The site on the bacterial ribonuclease VapC posed a mixed chemical problem: a binder had to cover a largely helical surface where nonpolar side chains lay among arginines and acidic groups, which are costly to bury without partners. All structures and binding outcomes described here were computed, not measured.

Target sequence: MGRRGCRRLCQPSSRGLGLSRIFWDTNLFIYLFEGLGDEAERVVALRRRMIERRDQLLTSTLTLGELLVKPLDAGRTDLARRYTQAMETAAAILSFDRAAALAFAEIRRDRSIRPPDAIQLACAAAAGTDLFLTNDRRLARKHIRGIQFIQSLHEAVL

Starting design, a 94-residue minibinder: MSEDEKKAKKYIKEMRELIEKFIDEALEELKKNPDADVEEIKDILFAVLNMALFIVQFTLAQEGLEKYFEDLDKEKEKLKKKIRKAVKELRKMS

Modelled complex:
């Protein structure tokens, strides 16, 4: 039976109901860490539900870099360190590697997708992503190979 | 006290201590620098709390300690009150 060890060794089969790999763009983390209003509250509730469902949180090194700009510009290396620690603890941080670069080239054939968004989508696509969450409703209408669904924060139901 | 309860209390205690440390540092900073921006200090204190909550909630879930989310939420509300009280004091000093 070995439920403890078998569950780890059989990790792909230990997942829950369906959505298992959920990519957040930069703005969701900004709402989570820096927001105090309704958007922040929504993101906190969403994170709670992801944890309860055992969903995996994904993001990119571009998101990490974007989060660090403000604290570093303010000379707050202590705050920048805390952002990095939070991200590395609870998210898989995806690199813009060769596979992502190839996905990026395909995605950019749609010129309405600006390069920073295309980098995020490419990282998510190359990794195989079930749900890409963004606050940009125009991205939510796109269909990208390697990403099962793209949804806005207001549409996401967990 | 069960081992699970000891773990959960340890994680929540570490969060509390971190926030209390940042509150103390904020009060010391304003004493040394009366021109410090109290609203920026407030934003930083809440950001540190939110990042700590993000880590602790995840850690509890990883350990199978979700039943202690209610204890975490209670501590969160206590720390929010402490931050608001500290900000009120900072505003009087500035």
């Amino acid at each position: 039976m070995g439920r403890r060890g078998c569950r780890r060794l059989c990790q792909p089969s230990s997942r829950g109901l369906g959505l298992s790999r959920i990519f957040w763009d930069t703005n969701l983390f900004i709402y989570l860490f820096e927001g105090l209003g309704d958007e922040a509250e929504r993101v906190v509730a969403l994170r709670r539900r992801m944890i309860e469902r055992r969903d995996q949180l994904l993001t990119s090194t571009l998101t990490l870099g974007e989060l660090l700009v403000k604290p570093l510009d303010a000379g707050r290396t202590d705050l920048a360190r805390r952002y990095t620690q939070a991200m590395e603890t609870a998210a898989a941080i995806l690199s813009f590697d060769r596979a992502a670069a190839l996905a990026f080239a395909e995605i950019r054939r749609d010129r309405s997708i600006r390069p920073p968004d295309a980098i995020q989508l490419a990282c998510a696509a190359a990794a195989g992503t079930d749900l890409f969450l963004t606050n940009d409703r125009r991205l939510a209408r796109k269909h990208i190979r390697g990403i099962q669904f793209i949804q806005s924060l207001h549409e996401a139901v967990l | 006290m069960s081992e699970d309860e000891k773990k959960a209390k340890k994680y929540i205690k570490e969060m509390r201590e971190l926030i209390e440390k940042f509150i103390d540092e904020a009060l010391e900073e304003l004493k040394k620098n009366p021109d410090a921006d109290v609203e920026e200090i407030k934003d930083i204190l809440f950001a540190v709390l939110n990042m700590a909550l993000f880590i602790v909630q995840f850690t509890l879930a990883q350990e199978g300690l979700e039943k202690y989310f209610e204890d975490l939420d209670k501590e969160k509300e206590k720390l929010k009150k402490k931050i608001r009280k500290a900000v009120k004091e900072l505003r009087k000093m500035s």

Each candidate was made from, and compared with, the best design so far, called the working design.

## Candidate 1

F22L + I44V changed binder Phe22, which lay against target Arg82, and binder Ile44, which grazed target Arg76. By the model, this candidate was far less likely to bind. No reliable pose emerged, so contacts could not explain the loss or assign it to either substitution.

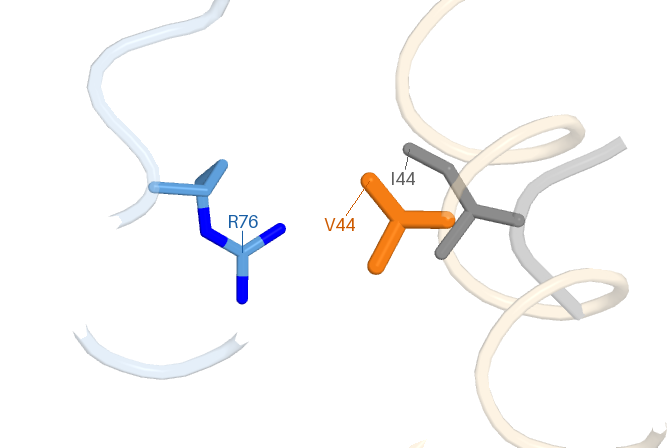
I44V beside target Arg76, with the old side chain gray, the new one orange and target residues blue. Throughout, dashed lines are the polar contacts of just the one model drawn; the description keeps to bonds found in a majority of the models.

## Candidate 2

I55P replaced an isoleucine in the binder's second helix that touched target Gln85, Ala86 and Thr89. Predicted binding became far less likely. The binder could not be placed with confidence, plausibly because proline, lacking a backbone NH, disrupted the main contact helix.

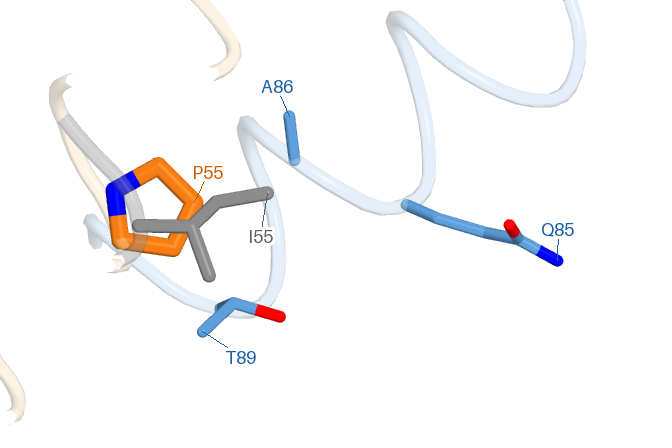
I55P with target Gln85, Ala86 and Thr89.

## Candidate 3

A47Q + M51V altered binder Ala47, which barely reached target Phe33, and binder Met51, which contacted target Phe33, Arg82, Tyr83 and Ala86. The model rated the pair far more likely to bind, and it became the working design. Gln47 met target Glu34 and Leu79 and hydrogen-bonded to Tyr83, while Val51 kept all of methionine's partners except Ala86. Binder Gln57 also gained a hydrogen bond to target Arg48. Longer polar reach beside a compact nonpolar residue may have improved the fit, though neither substitution was tested alone.

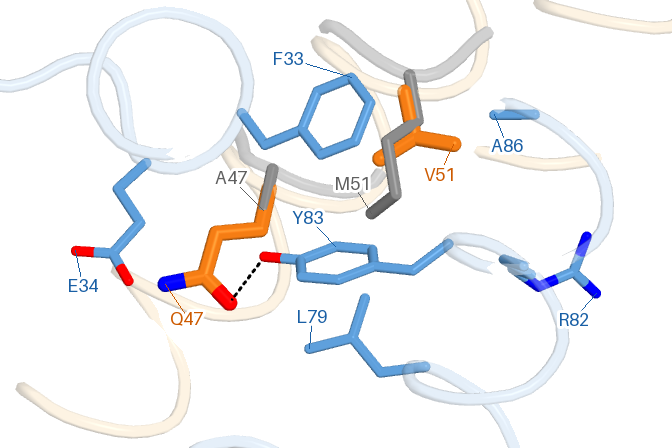
A47Q + M51V with target Phe33, Glu34, Leu79, Arg82 and Tyr83.

## Candidate 4

I44W + Q47E changed binder Ile44, now resting on target Arg76, and the glutamine contacting target Glu34, Leu79 and Tyr83. The result was much less likely to bind in the model. Trp44 added target Leu79; Glu47 kept its hydrogen bond and formed a salt bridge with target Lys70, but sat close to Glu34. Binder Glu25 also approached target Asp78. Repulsion between acids, or tryptophan's bulk, may have outweighed the gains.

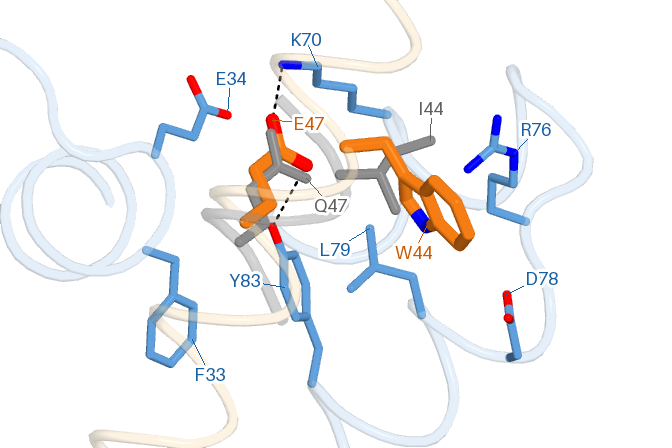
I44W + Q47E with target Glu34, Lys70, Arg76, Leu79 and Tyr83.

## Candidate 5

V51Y replaced the binder valine nestled against target Phe33, Arg82 and Tyr83. The computed likelihood of binding fell sharply. No dependable pose was found; tyrosine was probably too large and rigid for this space.

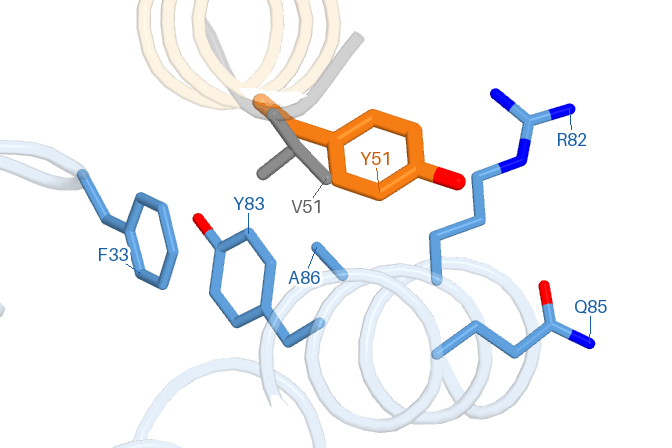
V51Y with target Phe33, Arg82 and Tyr83.

## Candidate 6

F22W + E40M altered binder Phe22, on target Arg82, and binder Glu40, which skimmed target Ala74. Binding was predicted to be far less likely. Trp22 still met Arg82, whereas Met40 had no steady partner. Binder Leu18 lost target Arg82 and binder Gln57 lost target Arg48, suggesting that the binder had shifted unfavorably.

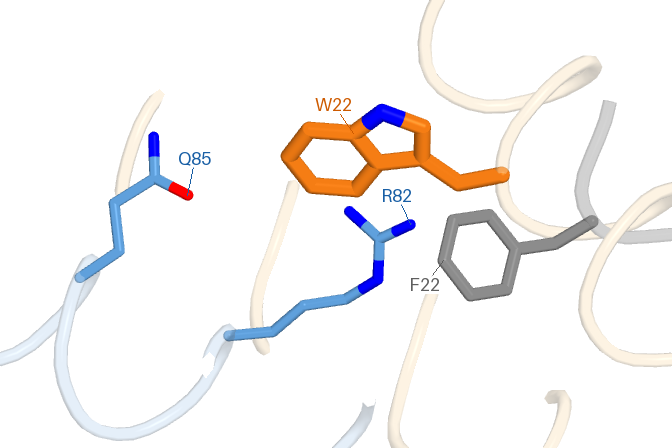
F22W with target Arg82 and Gln85, the old binder overlaid on the new pose.

## Candidate 7

F58E put an acid in place of a binder ring that covered target Thr89 and Ala90. This candidate was more likely to bind, by the model, and was carried forward. Glu58 formed a salt bridge with target Arg47 and still touched Ala90, and binder Gln62 gained a hydrogen bond to the backbone of target Thr89. Charge pairing probably outweighed the losses, which included binder Gln47's hydrogen bond to target Tyr83.

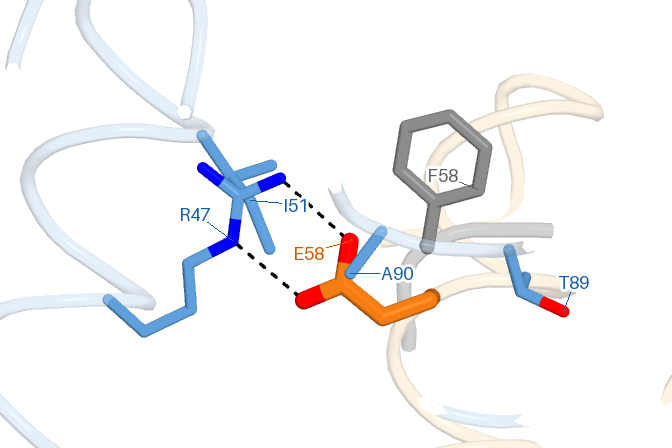
F58E with target Arg47, Thr89 and Ala90.

## Candidate 8

Q57V + E58Y replaced binder Gln57, which hydrogen-bonded to target Arg48 and touched Ile51, and the glutamate paired with target Arg47. The model judged binding far less likely. Val57 scarcely reached the old partners, and Tyr58 lay on target Thr89 and Ala90 without a salt bridge. Losing polar links to both arginines was the likely cost.

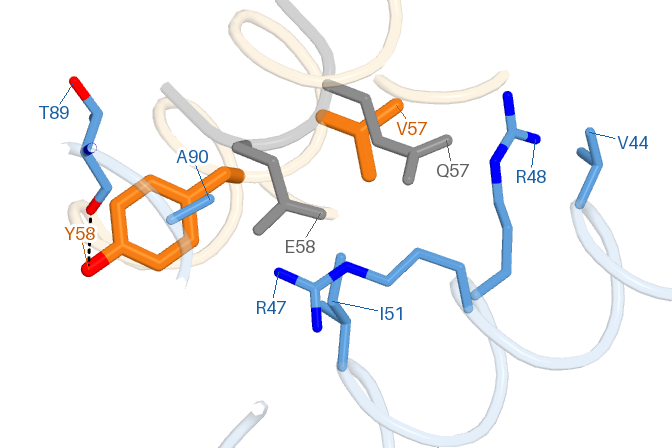
Q57V + E58Y with target Arg47, Arg48, Ile51, Thr89 and Ala90.

## Candidate 9

L72Y changed a leucine in the binder's third helix that only brushed target Arg48. The predicted likelihood of binding was essentially unchanged, and the working design stayed. Tyrosine made the same glancing contact, suggesting a peripheral position.

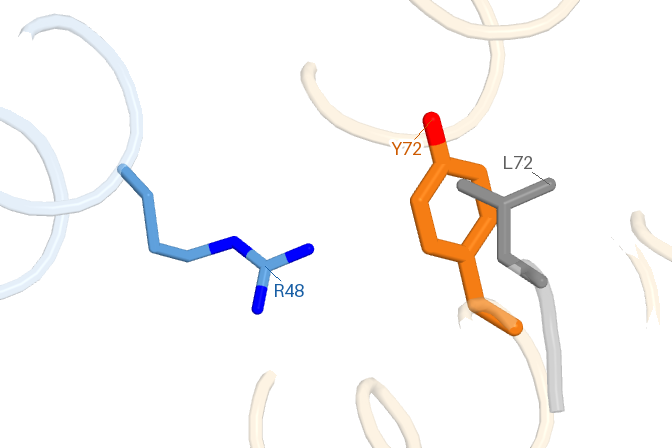
L72Y with target Arg48.

## Candidate 10

F54H + Q57V altered binder Phe54, which covered target Leu32, Phe33, Ala86 and Ala90, and the glutamine on target Arg48 and Ile51. The pair was less likely to bind, according to the model. His54 kept the same neighbors, while Val57 touched Arg48 without hydrogen bonding. Either that lost bond or a polar ring on a nonpolar patch could have been responsible.

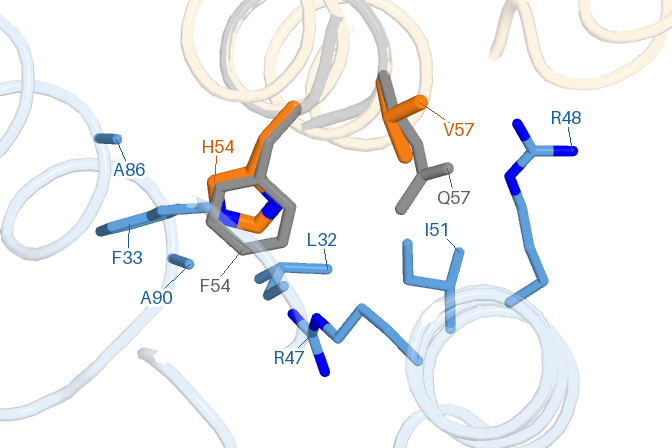
F54H + Q57V with target Leu32, Phe33, Arg48, Ala86 and Ala90.

## Candidate 11

Q57E + R84K changed the same glutamine on target Arg48 and Ile51, along with binder Arg84, which had no stable target contact. The model found this candidate about as likely to bind, and it was not kept. Glu57 formed a salt bridge with Arg48 but left Ile51, apparently an even trade, and Lys84 remained unengaged.

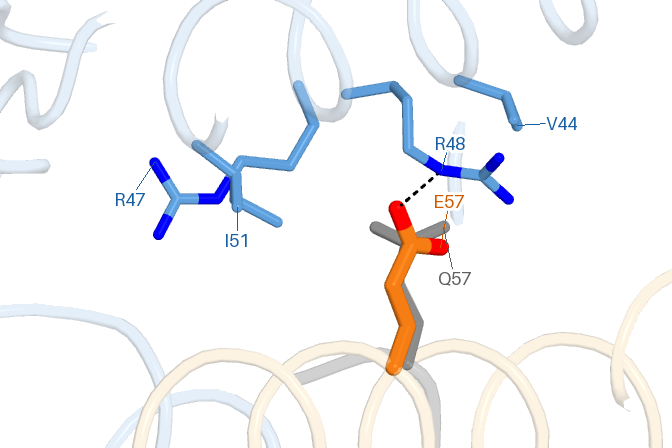
Q57E with target Arg47, Arg48 and Ile51.

## Candidate 12

V51L + Q57W enlarged two binder residues, the valine on target Phe33, Arg82 and Tyr83 and the glutamine on target Arg48 and Ile51. Modelled binding became much less likely. Leu51 kept valine's partners, and Trp57 spread across target Arg47, Arg48 and Ile51 without the hydrogen bond. Binder Gln47 lost target Leu79 and binder Phe69 lost target Arg48, so added bulk at either position may have pushed neighbors away.

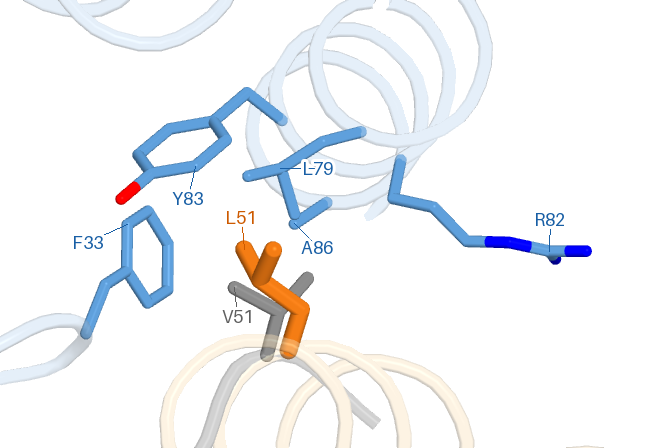
V51L with target Phe33, Arg82 and Tyr83.

## Candidate 13

A52P + Q57E changed binder Ala52, which had no lasting target contact, and again the glutamine bonded to target Arg48. This combination was far less likely to bind, by the model. Pro52 found no steady partner, and Glu57 paired with Arg48. Since Q57E had been tolerated in candidate 11, helix distortion by proline was the probable cause.

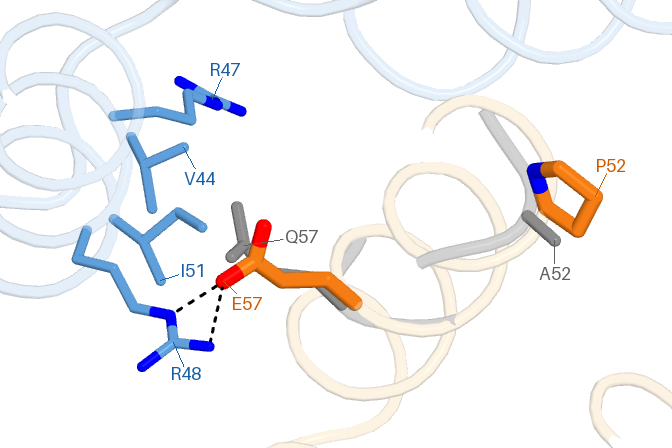
A52P + Q57E with target Arg47, Arg48 and Ile51.

## Candidate 14

I44V + F54V shrank the binder isoleucine on target Arg76 and the phenylalanine on target Leu32, Phe33, Ala86 and Ala90. The model rated binding more likely, and both substitutions entered the working design. Val44 touched target Leu79 as well as Arg76, Val54 kept all but Ala90, and binder Glu58 gained target Thr89. Compact nonpolar groups may have let the helix settle closer, although their separate effects were unresolved.

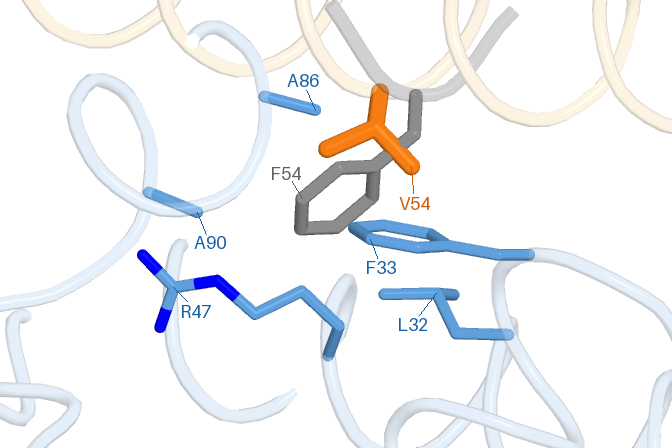
F54V with target Leu32, Phe33, Ala86 and Ala90.

## Candidate 15

V54N put an amide in place of the binder valine on target Leu32, Phe33 and Ala86. The candidate was predicted to be less likely to bind. Asn54 retained only Phe33, and binder Asn50 lost a hydrogen bond to the backbone of target Gly35. A polar group presumably suited this greasy patch poorly.

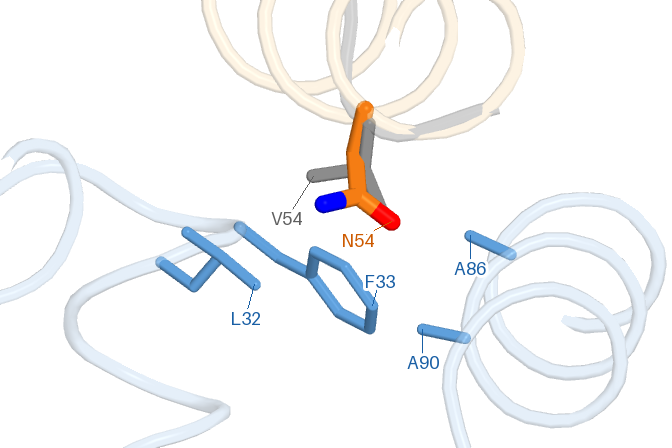
V54N with target Leu32, Phe33 and Ala86.

## Candidate 16

L18A + E58K trimmed the binder leucine on target Arg82 and reversed the charge of the glutamate that paired with target Arg47 and touched Thr89 and Ala90. By the model, binding was far less likely. Ala18 lost steady contact, Lys58 kept only Thr89, and binder Gln57 moved its hydrogen bond from target Arg48 to Arg47. Both lost packing and a positive charge near arginine may have contributed.

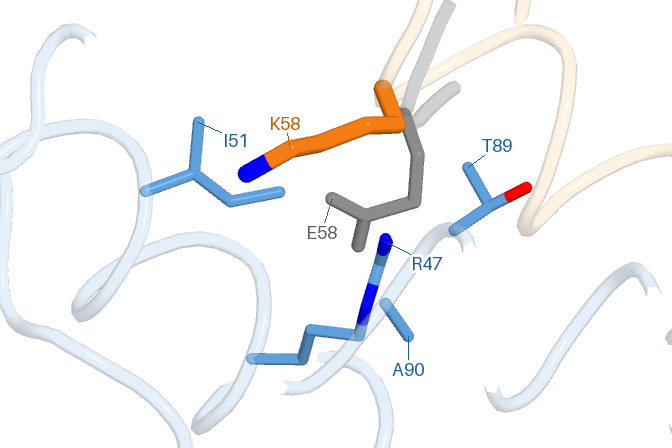
E58K with target Arg47, Thr89 and Ala90.

## Final design and site preferences

The best design was candidate 14, carrying I44V + A47Q + M51V + F54V + F58E. Its interface was confidently predicted, and by the model it was far more likely to bind than the start.

Final sequence: MSEDEKKAKKYIKEMRELIEKFIDEALEELKKNPDADVEEIKDVLFQVLNVALVIVQETLAQEGLEKYFEDLDKEKEKLKKKIRKAVKELRKMS

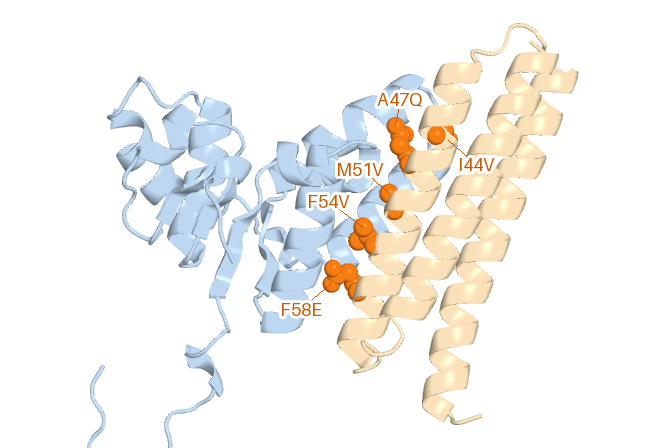
The final complex, with the target pale blue, the binder pale orange and side chains differing from the start as orange spheres.

The predictions favored an intact second binder helix with compact nonpolar side chains: Val44 on target Arg76 and Leu79, Val51 on target Phe33, Arg82 and Tyr83, and Val54 and Ile55 around target Ala86. Polar binder residues flanked these, with neutral Gln47 beside target Glu34, Asn50 bonded to the target backbone, glutamine or glutamate at 57 facing target Arg48, and an acid at 58 facing target Arg47. From the other helices, binder Leu18 and Phe22 covered target Arg82, while binder Phe69 and Asp73 engaged target Arg48.

The predictions disfavored proline in the binder's second helix, tyrosine at 51 and a polar residue at 54. Paired substitutions argued, less directly, against an acid at 47, extra bulk at 44 or 51, replacing Leu18 or Phe22, and giving up the polar links to target Arg47 and Arg48.